Designing a minibinder against a DUF6455 domain-containing protein

The target was a DUF6455 domain-containing protein from Paracoccaceae. Its site was a largely helical surface that mixed nonpolar, polar and charged side chains, and the binder was a helical minibinder of 87 residues. All structures and binding effects described here were computed, and none was measured.

Target sequence: MQVNVRPAGPGKDGATTNGGMPMFGSKRIAHHSDLMTRMSETVGADLGEAIAEGRIDAEMLRAATISCAGCDEAAECPSWLDDHAAGAEAPPDYCRNRNLMMALQG

Starting design: QKFLSRSEKKEIFEHLFFAYKILLRKHSKKQALKYFITLIKSLAKSSGISPSEILELMEEMFEEYGEEAEDIAEEFKEMLREFFSEQ

Predicted starting complex, target first:
């Protein structure tokens, strides 16, 4: 190997500081905020309007993100979202924010 | 009013910042910033966070997320002035 002929350092899960990305501190929050917002879009729940109308506040948004971060199916969720890009009537059964998303539909 | 530790306030503020970044995907910068300020106002009401604490948390966020947060700094300062004047 030119030293690194095989790039399969699977123990390196993106902990390097290359590219200016945050190391680990906010990555989980950013990832699950994205999943939650994509889920709202997929099921027709307008998160932006809910915020503007006061139906979801800062603490509710944080609680929803934490619930999403605790989801046992987080690795499968992006694929489900991709498969339902045209829309879905409800989140998948495993979604911990299912009741919230359905309450925001309308 | 609910009492929150400094780290809890920072965590909530961080969640709001990422919500703002995601709202930019569907909305103009002006509208997304308006939603962000609305969330901050709700946090201030429910948690009793003072205007000076809000400025401090925003400053920490700008330092941590520099380039990602740069585009809201000037418009946010103007909206904070309005928020403070409503006290």
């Amino acid at each position: 190997m030119q030293v690194n002929v095989r790039p399969a350092g699977p123990g390196k899960d993106g902990a390097t500081t290359n590219g200016g990305m945050p190391m680990f501190g906010s990555k989980r929050i950013a990832h699950h905020s994205d999943l939650m917002t994509r889920m709202s879009e997929t099921v027709g729940a307008d998160l932006g309007e809910a915020i503007a109308e006061g139906r979801i506040d800062a603490e509710m948004l944080r609680a929803a993100t934490i619930s999403c971060a605790g989801c046992d199916e987080a690795a499968e969720c992006p694929s489900w979202l991709d498969d339902h890009a045209a829309g879905a009537e409800a989140p998948p059964d495993y979604c911990r924010n299912r009741n919230l998303m359905m309450a925001l539909q309308g | 009013q609910k009492f929150l530790s400094r780290s809890e306030k920072k965590e909530i503020f961080e969640h709001l910042f990422f919500a703002y970044k995601i709202l930019l995907r569907k909305h103009s910068k002006k509208q997304a910033l308006k939603y962000f300020i609305t969330l901050i106002k709700s946090l201030a009401k429910s948690s009793g966070i003072s205007p000076s604490e809000i400025l401090e948390l925003m400053e920490e966020m700008f330092e941590e997320y520099g380039e990602e947060a740069e585009d809201i700094a000037e418009e946010f300062k103007e909206m904070l002035r309005e928020f403070f004047s409503e006290q």

At the start, the binder's first helix made most of the contacts, with some from the second and third. Each candidate was made from the working design, the best so far, and compared with it.

The first candidate carried E14R/I22V/L23G/Y35I. Binder E14 had rested against target I29, I22 against target S33, D34 and T37, and Y35 against target G48 and A52, while L23 grazed target G48 and I51. It ranked worse and could not be placed reliably on the target. Shrinking nonpolar side chains and putting glycine in a helix may have hurt, but no single substitution could be blamed.

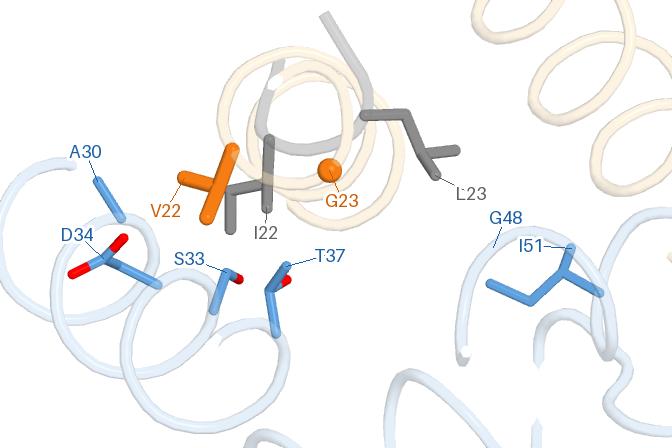
Binder I22V and L23G near target S33, D34, T37, G48 and I51, with old side chains in gray, new ones in orange and target residues in blue. Here and below, any dashes link polar atoms that lie close in one sampled model; the discussion ignores those that don't recur across predictions.

In E11Q/E14D/K26Q/L39W, binder E11 had formed a salt bridge with target R62, and E14, K26 and L39 had lain against target I29, E41 and the I51/D57 pair, respectively. The ranking was about the same. Binder Q11 hydrogen-bonded to target R62, D14 skimmed target S26, Q26 bonded to the backbone of target G48, and W39 met target I51. New polar contacts may have offset those lost.

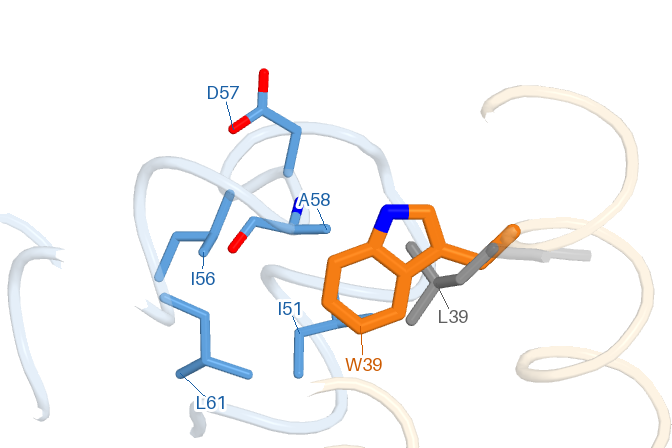
Binder L39W near target I51, D57 and A58, with the old binder laid onto the new pose.

E11I alone replaced the binder glutamate paired with target R62. This candidate was expected to be a weaker binder, and its pose was uncertain. Isoleucine can neither balance arginine's charge nor hydrogen-bond to it through its side chain, which suggested that position 11 needed a polar group.

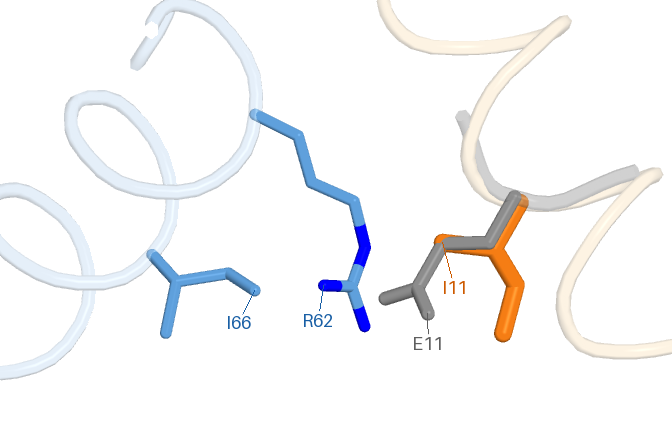
Binder E11I near target R62 and I66, with the variant laid onto the earlier design's pose.

H15I changed a histidine on the binder's first helix that lay against target I29, R62 and T65. It ranked better and became the working design. The pose shifted, setting binder I15 against target L61, R62 and T65 and bringing binder F18 onto target M36 and L61, while binder I12 and L16 lost their packing. A nonpolar side chain probably suited the target's leucine and the hydrocarbon stem of its arginine, though the gain may have come from the whole rearrangement.

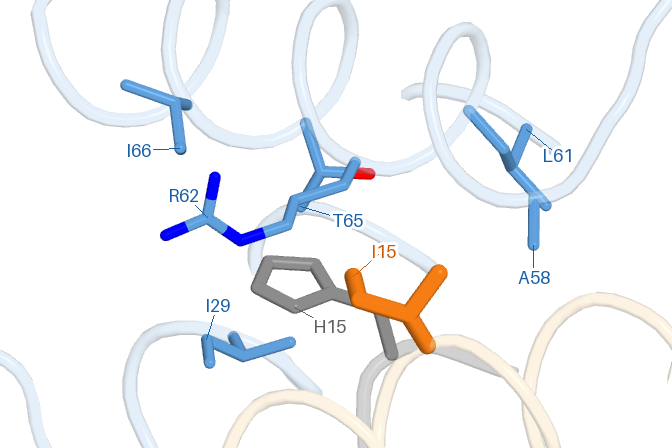
Binder H15I among target I29, L61, R62 and T65.

L39S removed a leucine on the binder's second helix that touched target D57 and A58. The ranking held about level. The serine found no lasting contact, and in a shifted pose binder F18 left target S33, M36 and L61 while binder E8 formed a salt bridge with target R62. One set of contacts apparently compensated for another.

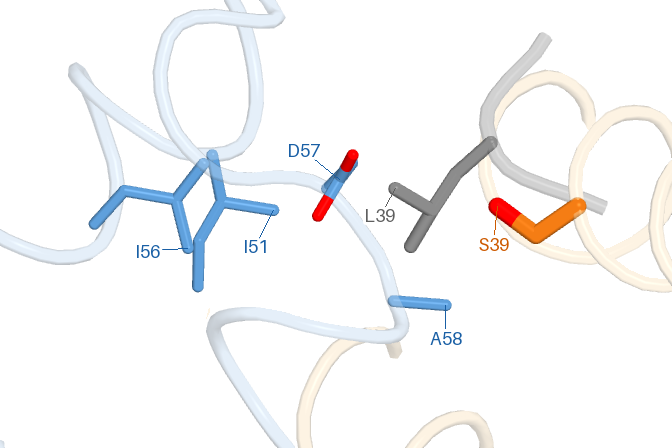
Binder L39S near target I51, D57 and A58.

Next came E11M/F18W/L23F/R25M. Binder E11 and R25 had made salt bridges with target R62 and E41, F18 had sat against target S33, M36 and L61, and L23 against target I51 and A52. A far weaker binder was expected, and no dependable pose emerged. Losing these charge pairs and enlarging the nonpolar side chains were both plausible causes.

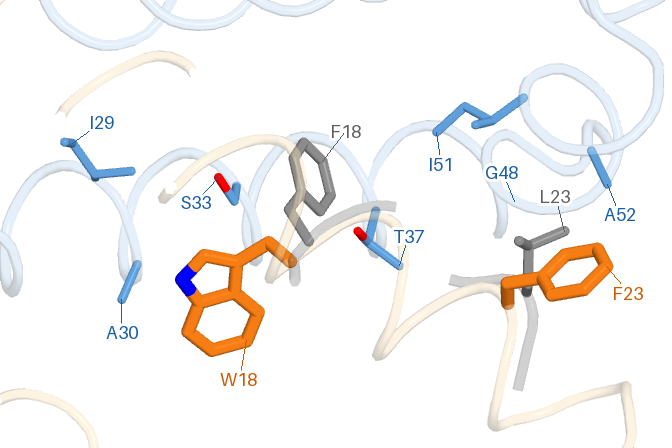
Binder F18W and L23F near target S33, T37, I51 and A52.

S7I/L16F/F18T/Y65E also replaced binder F18, with its contacts to target S33, M36 and L61. Binder S7 and L16 had only brushed target M21 and A58, and Y65 had no regular partner. The candidate ranked far worse. In a shifted pose, binder T18 touched target A30 and S33, F16 reached target A58 and L61, and I7 and E65 stayed unengaged. Binder L23 left target I51 and A52. Threonine probably could not cover the nonpolar surface that the ring had, although its effect was not isolated.

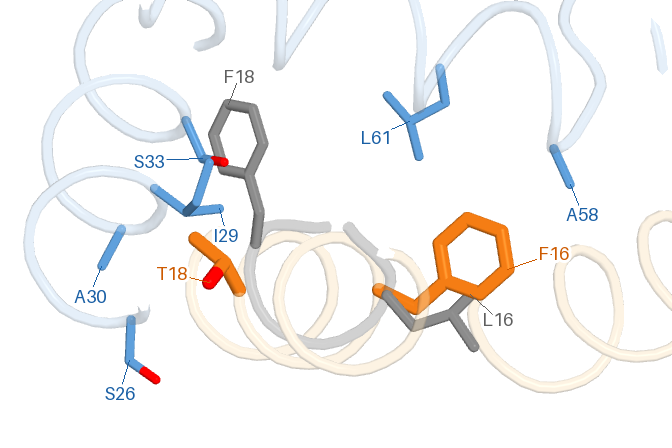
Binder F18T and L16F near target A30, S33, A58 and L61, with the old binder laid onto the new pose.

I22L rearranged the branching of a binder side chain that now lay against target L47 and I51. The result was expected to be a stronger binder and became the working design. Binder L22 kept those partners and added target L61, and binder H27 gained a hydrogen bond to target E49. Leucine branches farther from the backbone and favors helices more than isoleucine does, so it probably fitted this hydrophobic patch more fully.

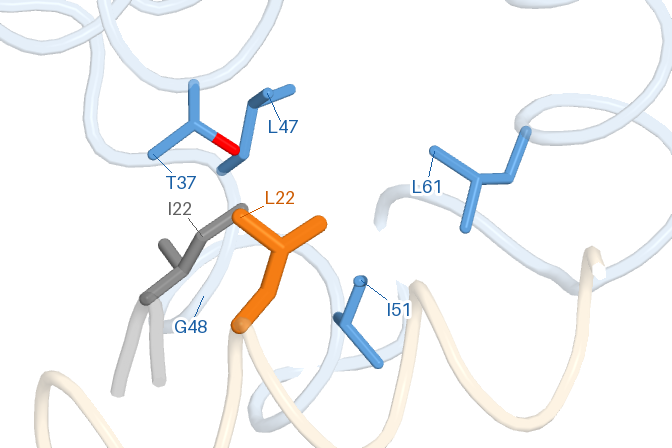
Binder I22L beside target L47, I51 and L61.

With E11D/E14L/L16G/R25E, the binder positions salt-bridged to target R62 and E41 changed again, along with E14, which touched target S26 and I29, and L16, which grazed target A58. It ranked far worse. The pose moved, binder D11 scarcely reached target R62, L14 kept only target S26, and G16 had no steady contact. Binder E25 put a negative charge beside target E41, and binder L22 and L23 lost target I51. Repulsion and a helix loosened by glycine may both have contributed.

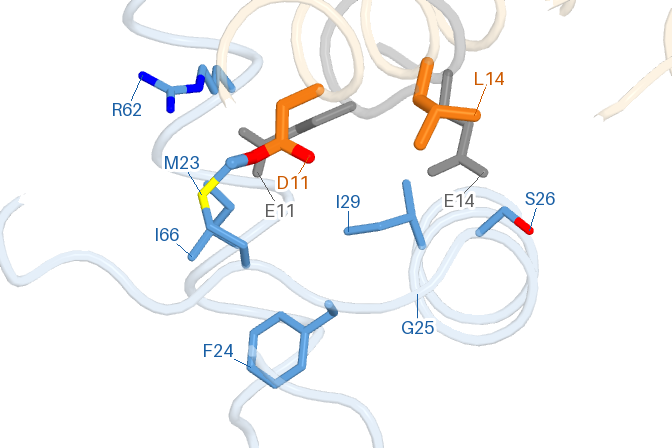
Binder E11D and E14L near target F24, S26, I29 and R62.

L43I altered a second-helix binder residue resting on target A58. This candidate was expected to be a weaker binder. The isoleucine still touched target A58, so the contacts did not explain the result; its lower helix preference was one possibility.

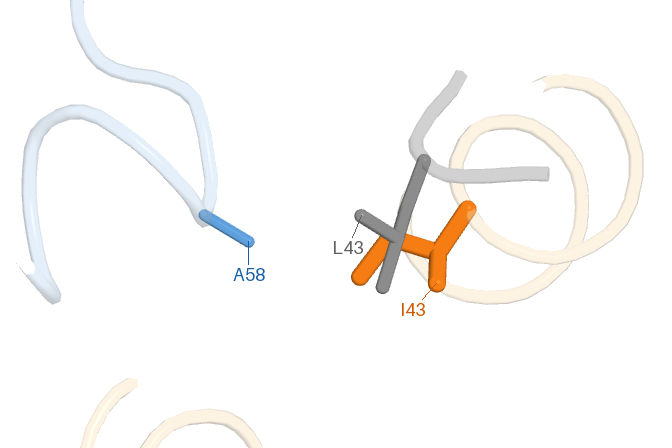
Binder L43I next to target A58.

In A19V/Y35F/L43M/Y65M, binder A19 had lightly touched target I51 and L61, Y35 had lain on target A52, L43 on target A58, and Y65 had skimmed target S26. The combination ranked far worse. Binder V19 pressed on target I51 and F35 kept target A52, but M43 hardly reached target A58 and M65 had no stable contact. Binder I15 lost target L61, L22 lost target I51, and H27 lost its bond to target E49. Valine may have wedged the surfaces apart, though it was never tried alone.

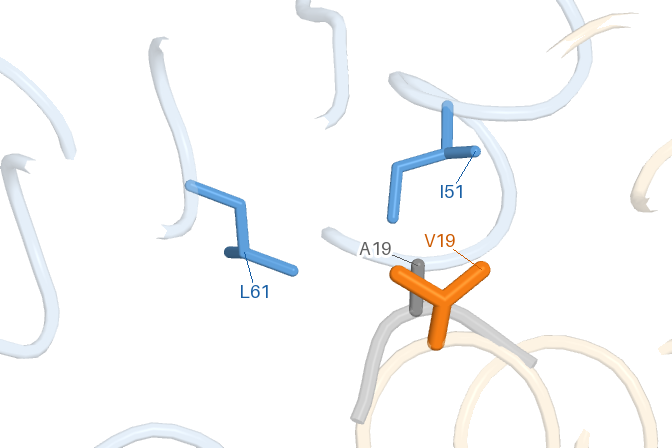
Binder A19V near target I51 and L61.

L39F put a ring in place of the binder leucine then touching target I51, D57 and A58. Expected binding was essentially unchanged. The phenylalanine kept those partners and added target L61. Together with the serine result, this suggested a tolerant position where extra contact did not by itself help.

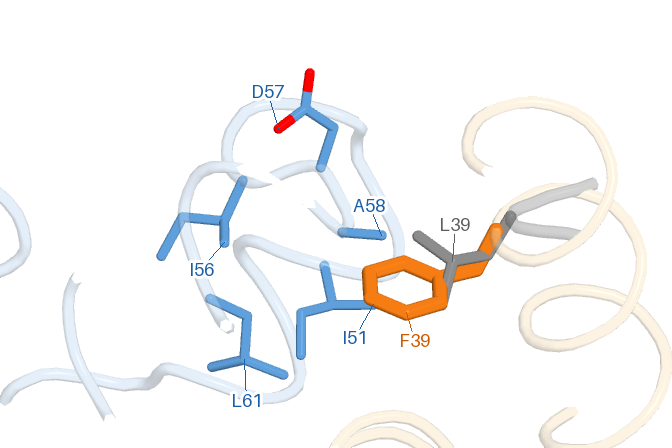
Binder L39F among target I51, D57, A58 and L61.

L22V shortened the binder side chain lying against target L47, I51 and L61. It ranked worse. Valine kept target L47 and I51 but fell short of L61, and the bond from binder H27 to target E49 disappeared. This undid the contacts gained with I22L, supporting the inference that leucine's shape and reach mattered.

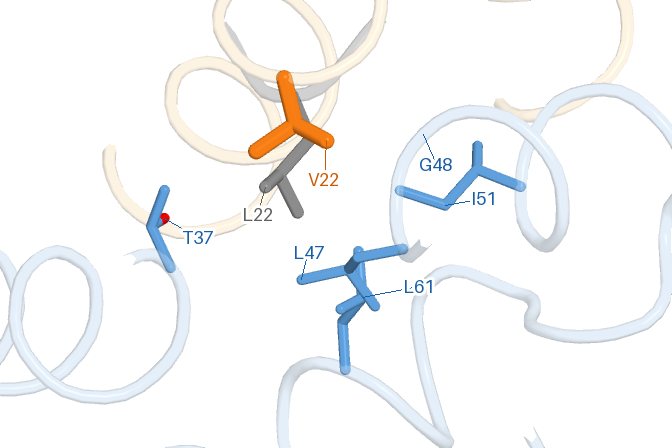
Binder L22V beside target L47, I51 and L61.

K26R exchanged the binder lysine that formed a salt bridge with target D46. The ranking barely moved. Arginine made the same bridge, so either positive side chain seemed to serve.

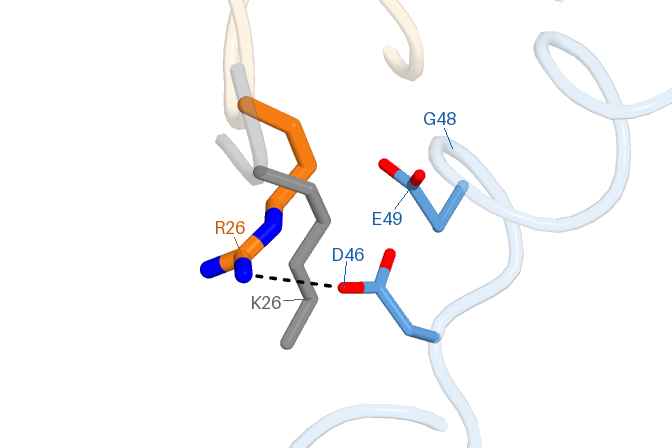
Binder K26R near target D46, G48 and E49.

S7D/I15L/L22F/L39G changed binder S7, which had no steady partner, together with I15 on target L61, R62 and T65, L22 on target L47, I51 and L61, and L39 on target I51, D57 and A58. It was expected to be a far weaker binder, and its placement was unreliable. Reshaping so much of the nonpolar face while adding a helical glycine probably spoiled the fit, but the effects could not be separated.

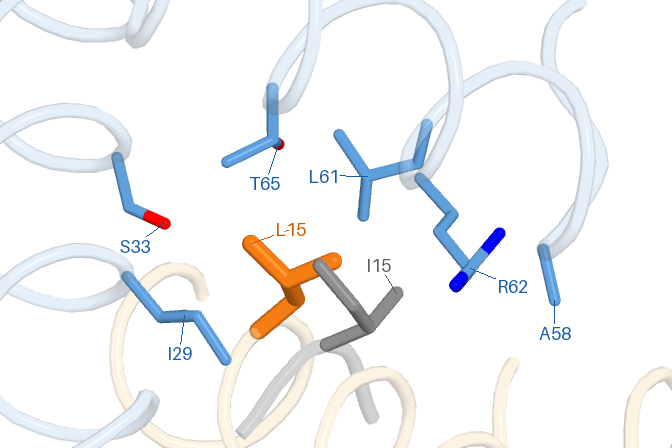
Binder I15L near target L61, R62 and T65.

S5W/I15W/A19M/E68N again replaced binder I15, on target L61, R62 and T65. Binder A19 had grazed target I51 and L61, E68 had grazed target S26, and S5 had no regular contact. This candidate ranked about the same. In a shifted pose, binder W15 lay against target I29, L61 and R62 and hydrogen-bonded to target S33, while M19 touched target L61. Binder W5 and N68 stayed free, and E11 lost its bridge to target R62. Larger side chains could apparently be accommodated at 15 and 19, though with no net gain.

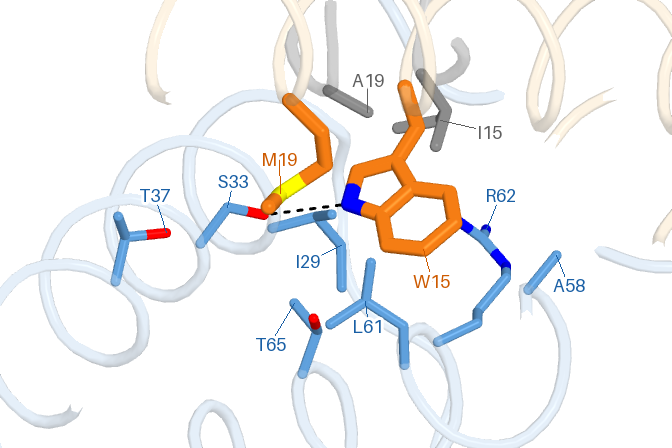
Binder I15W and A19M near target I29, S33, L61 and R62, with the old binder laid onto the new pose.

In E11N/H27Y/L39F/L43E, binder E11 had been bridged to target R62, and H27 had bonded to target E49 and touched target A52. Binder L39 had lain on target I51, D57 and A58, and L43 on target A58. It ranked better, and all its substitutions passed into the working design. Binder N11 hydrogen-bonded to target R62, and E43 now supplied the salt bridge to that arginine. Binder Y27 rested on target A52, and F39 added target L61. Engaging the arginine from both helices was a plausible benefit, but it was not tested separately. L39F alone had made little difference.

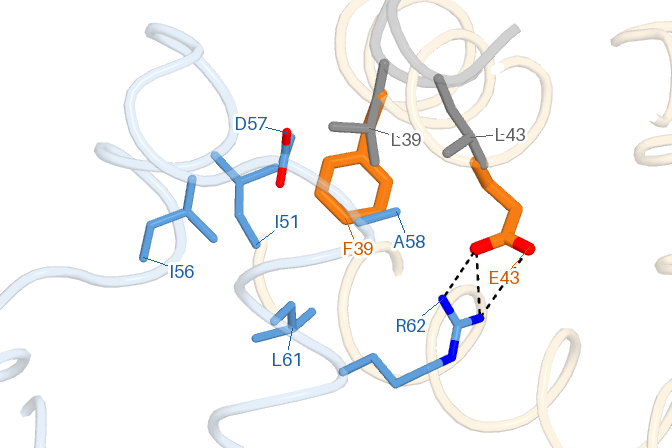
Binder L39F and L43E near target I51, A58, L61 and R62.

S46L replaced a serine on the binder's second helix that had no lasting target contact. Expected binding stayed much the same. The leucine reached target E59, a charged residue that probably offered little reward for a nonpolar neighbor.

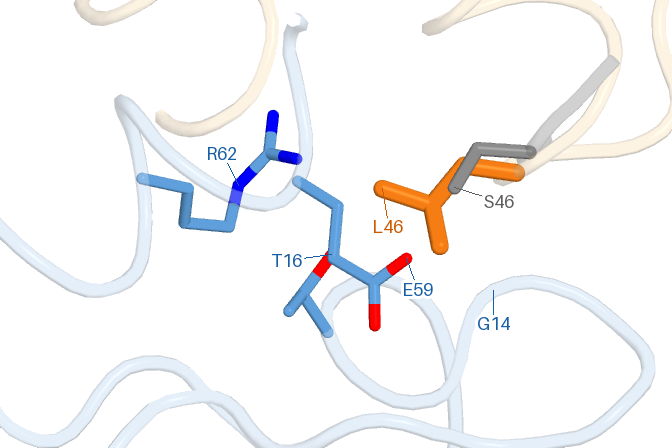
Binder S46L near target E59 and R62.

R25K changed the binder arginine that lay on target T37 and paired with target E41. The candidate ranked about level with the working design. Lysine preserved both interactions, suggesting that a long, positive side chain was sufficient.

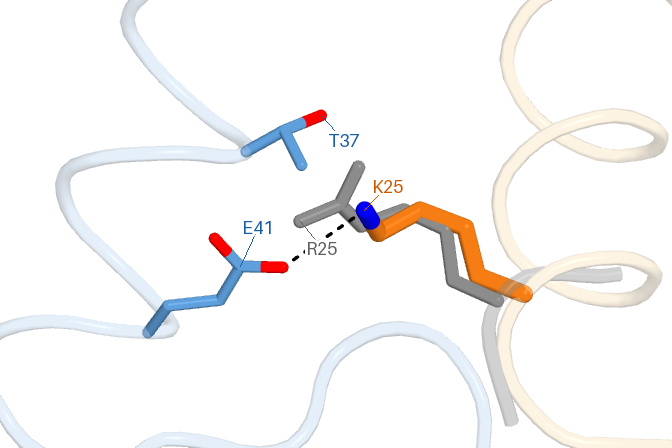
Binder R25K beside target T37 and E41.

The best design overall carried E11N/H15I/I22L/H27Y/L39F/L43E. It ranked far better than the start, and its interface was predicted with confidence.

Final design: QKFLSRSEKKNIFEILFFAYKLLLRKYSKKQALKYFITFIKSEAKSSGISPSEILELMEEMFEEYGEEAEDIAEEFKEMLREFFSEQ

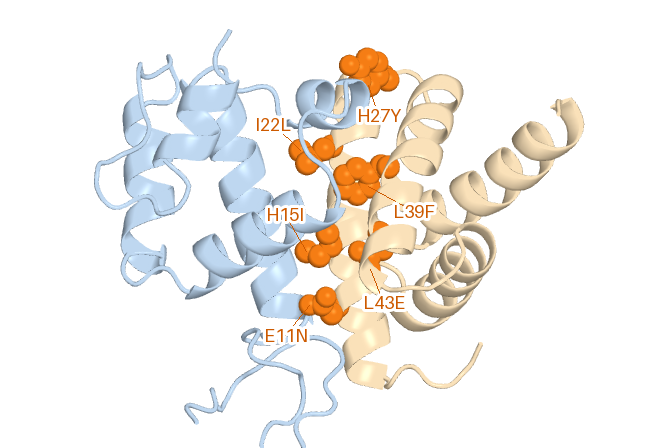
The final complex, with the target in pale blue, the binder in pale orange and side chains that differ from the start as orange spheres.

For this target, the predictions favored a well-fitted nonpolar center. The clearest gains came from isoleucine at binder position 15, against target L61, R62 and T65, and leucine at 22, which ended against target T37, L47 and I51. Binder F18 covered target M36 and L61, and L23, Y27 and Y35 gathered around target A52, although their individual contributions were not established. Binder position 39 accepted both small and aromatic side chains.

Around that center, the predictions favored complementary polar groups. Target R62 was best served by the design with asparagine at binder position 11 and glutamate at 43. Lysine or arginine suited binder positions 25 and 26, opposite target E41 and D46. The predictions disfavored isoleucine at binder positions 11 and 43 and valine at 22. Less certainly, since these came only in combinations, they argued against replacing binder F18, placing an acid opposite target E41, or putting glycine into the contacting helices.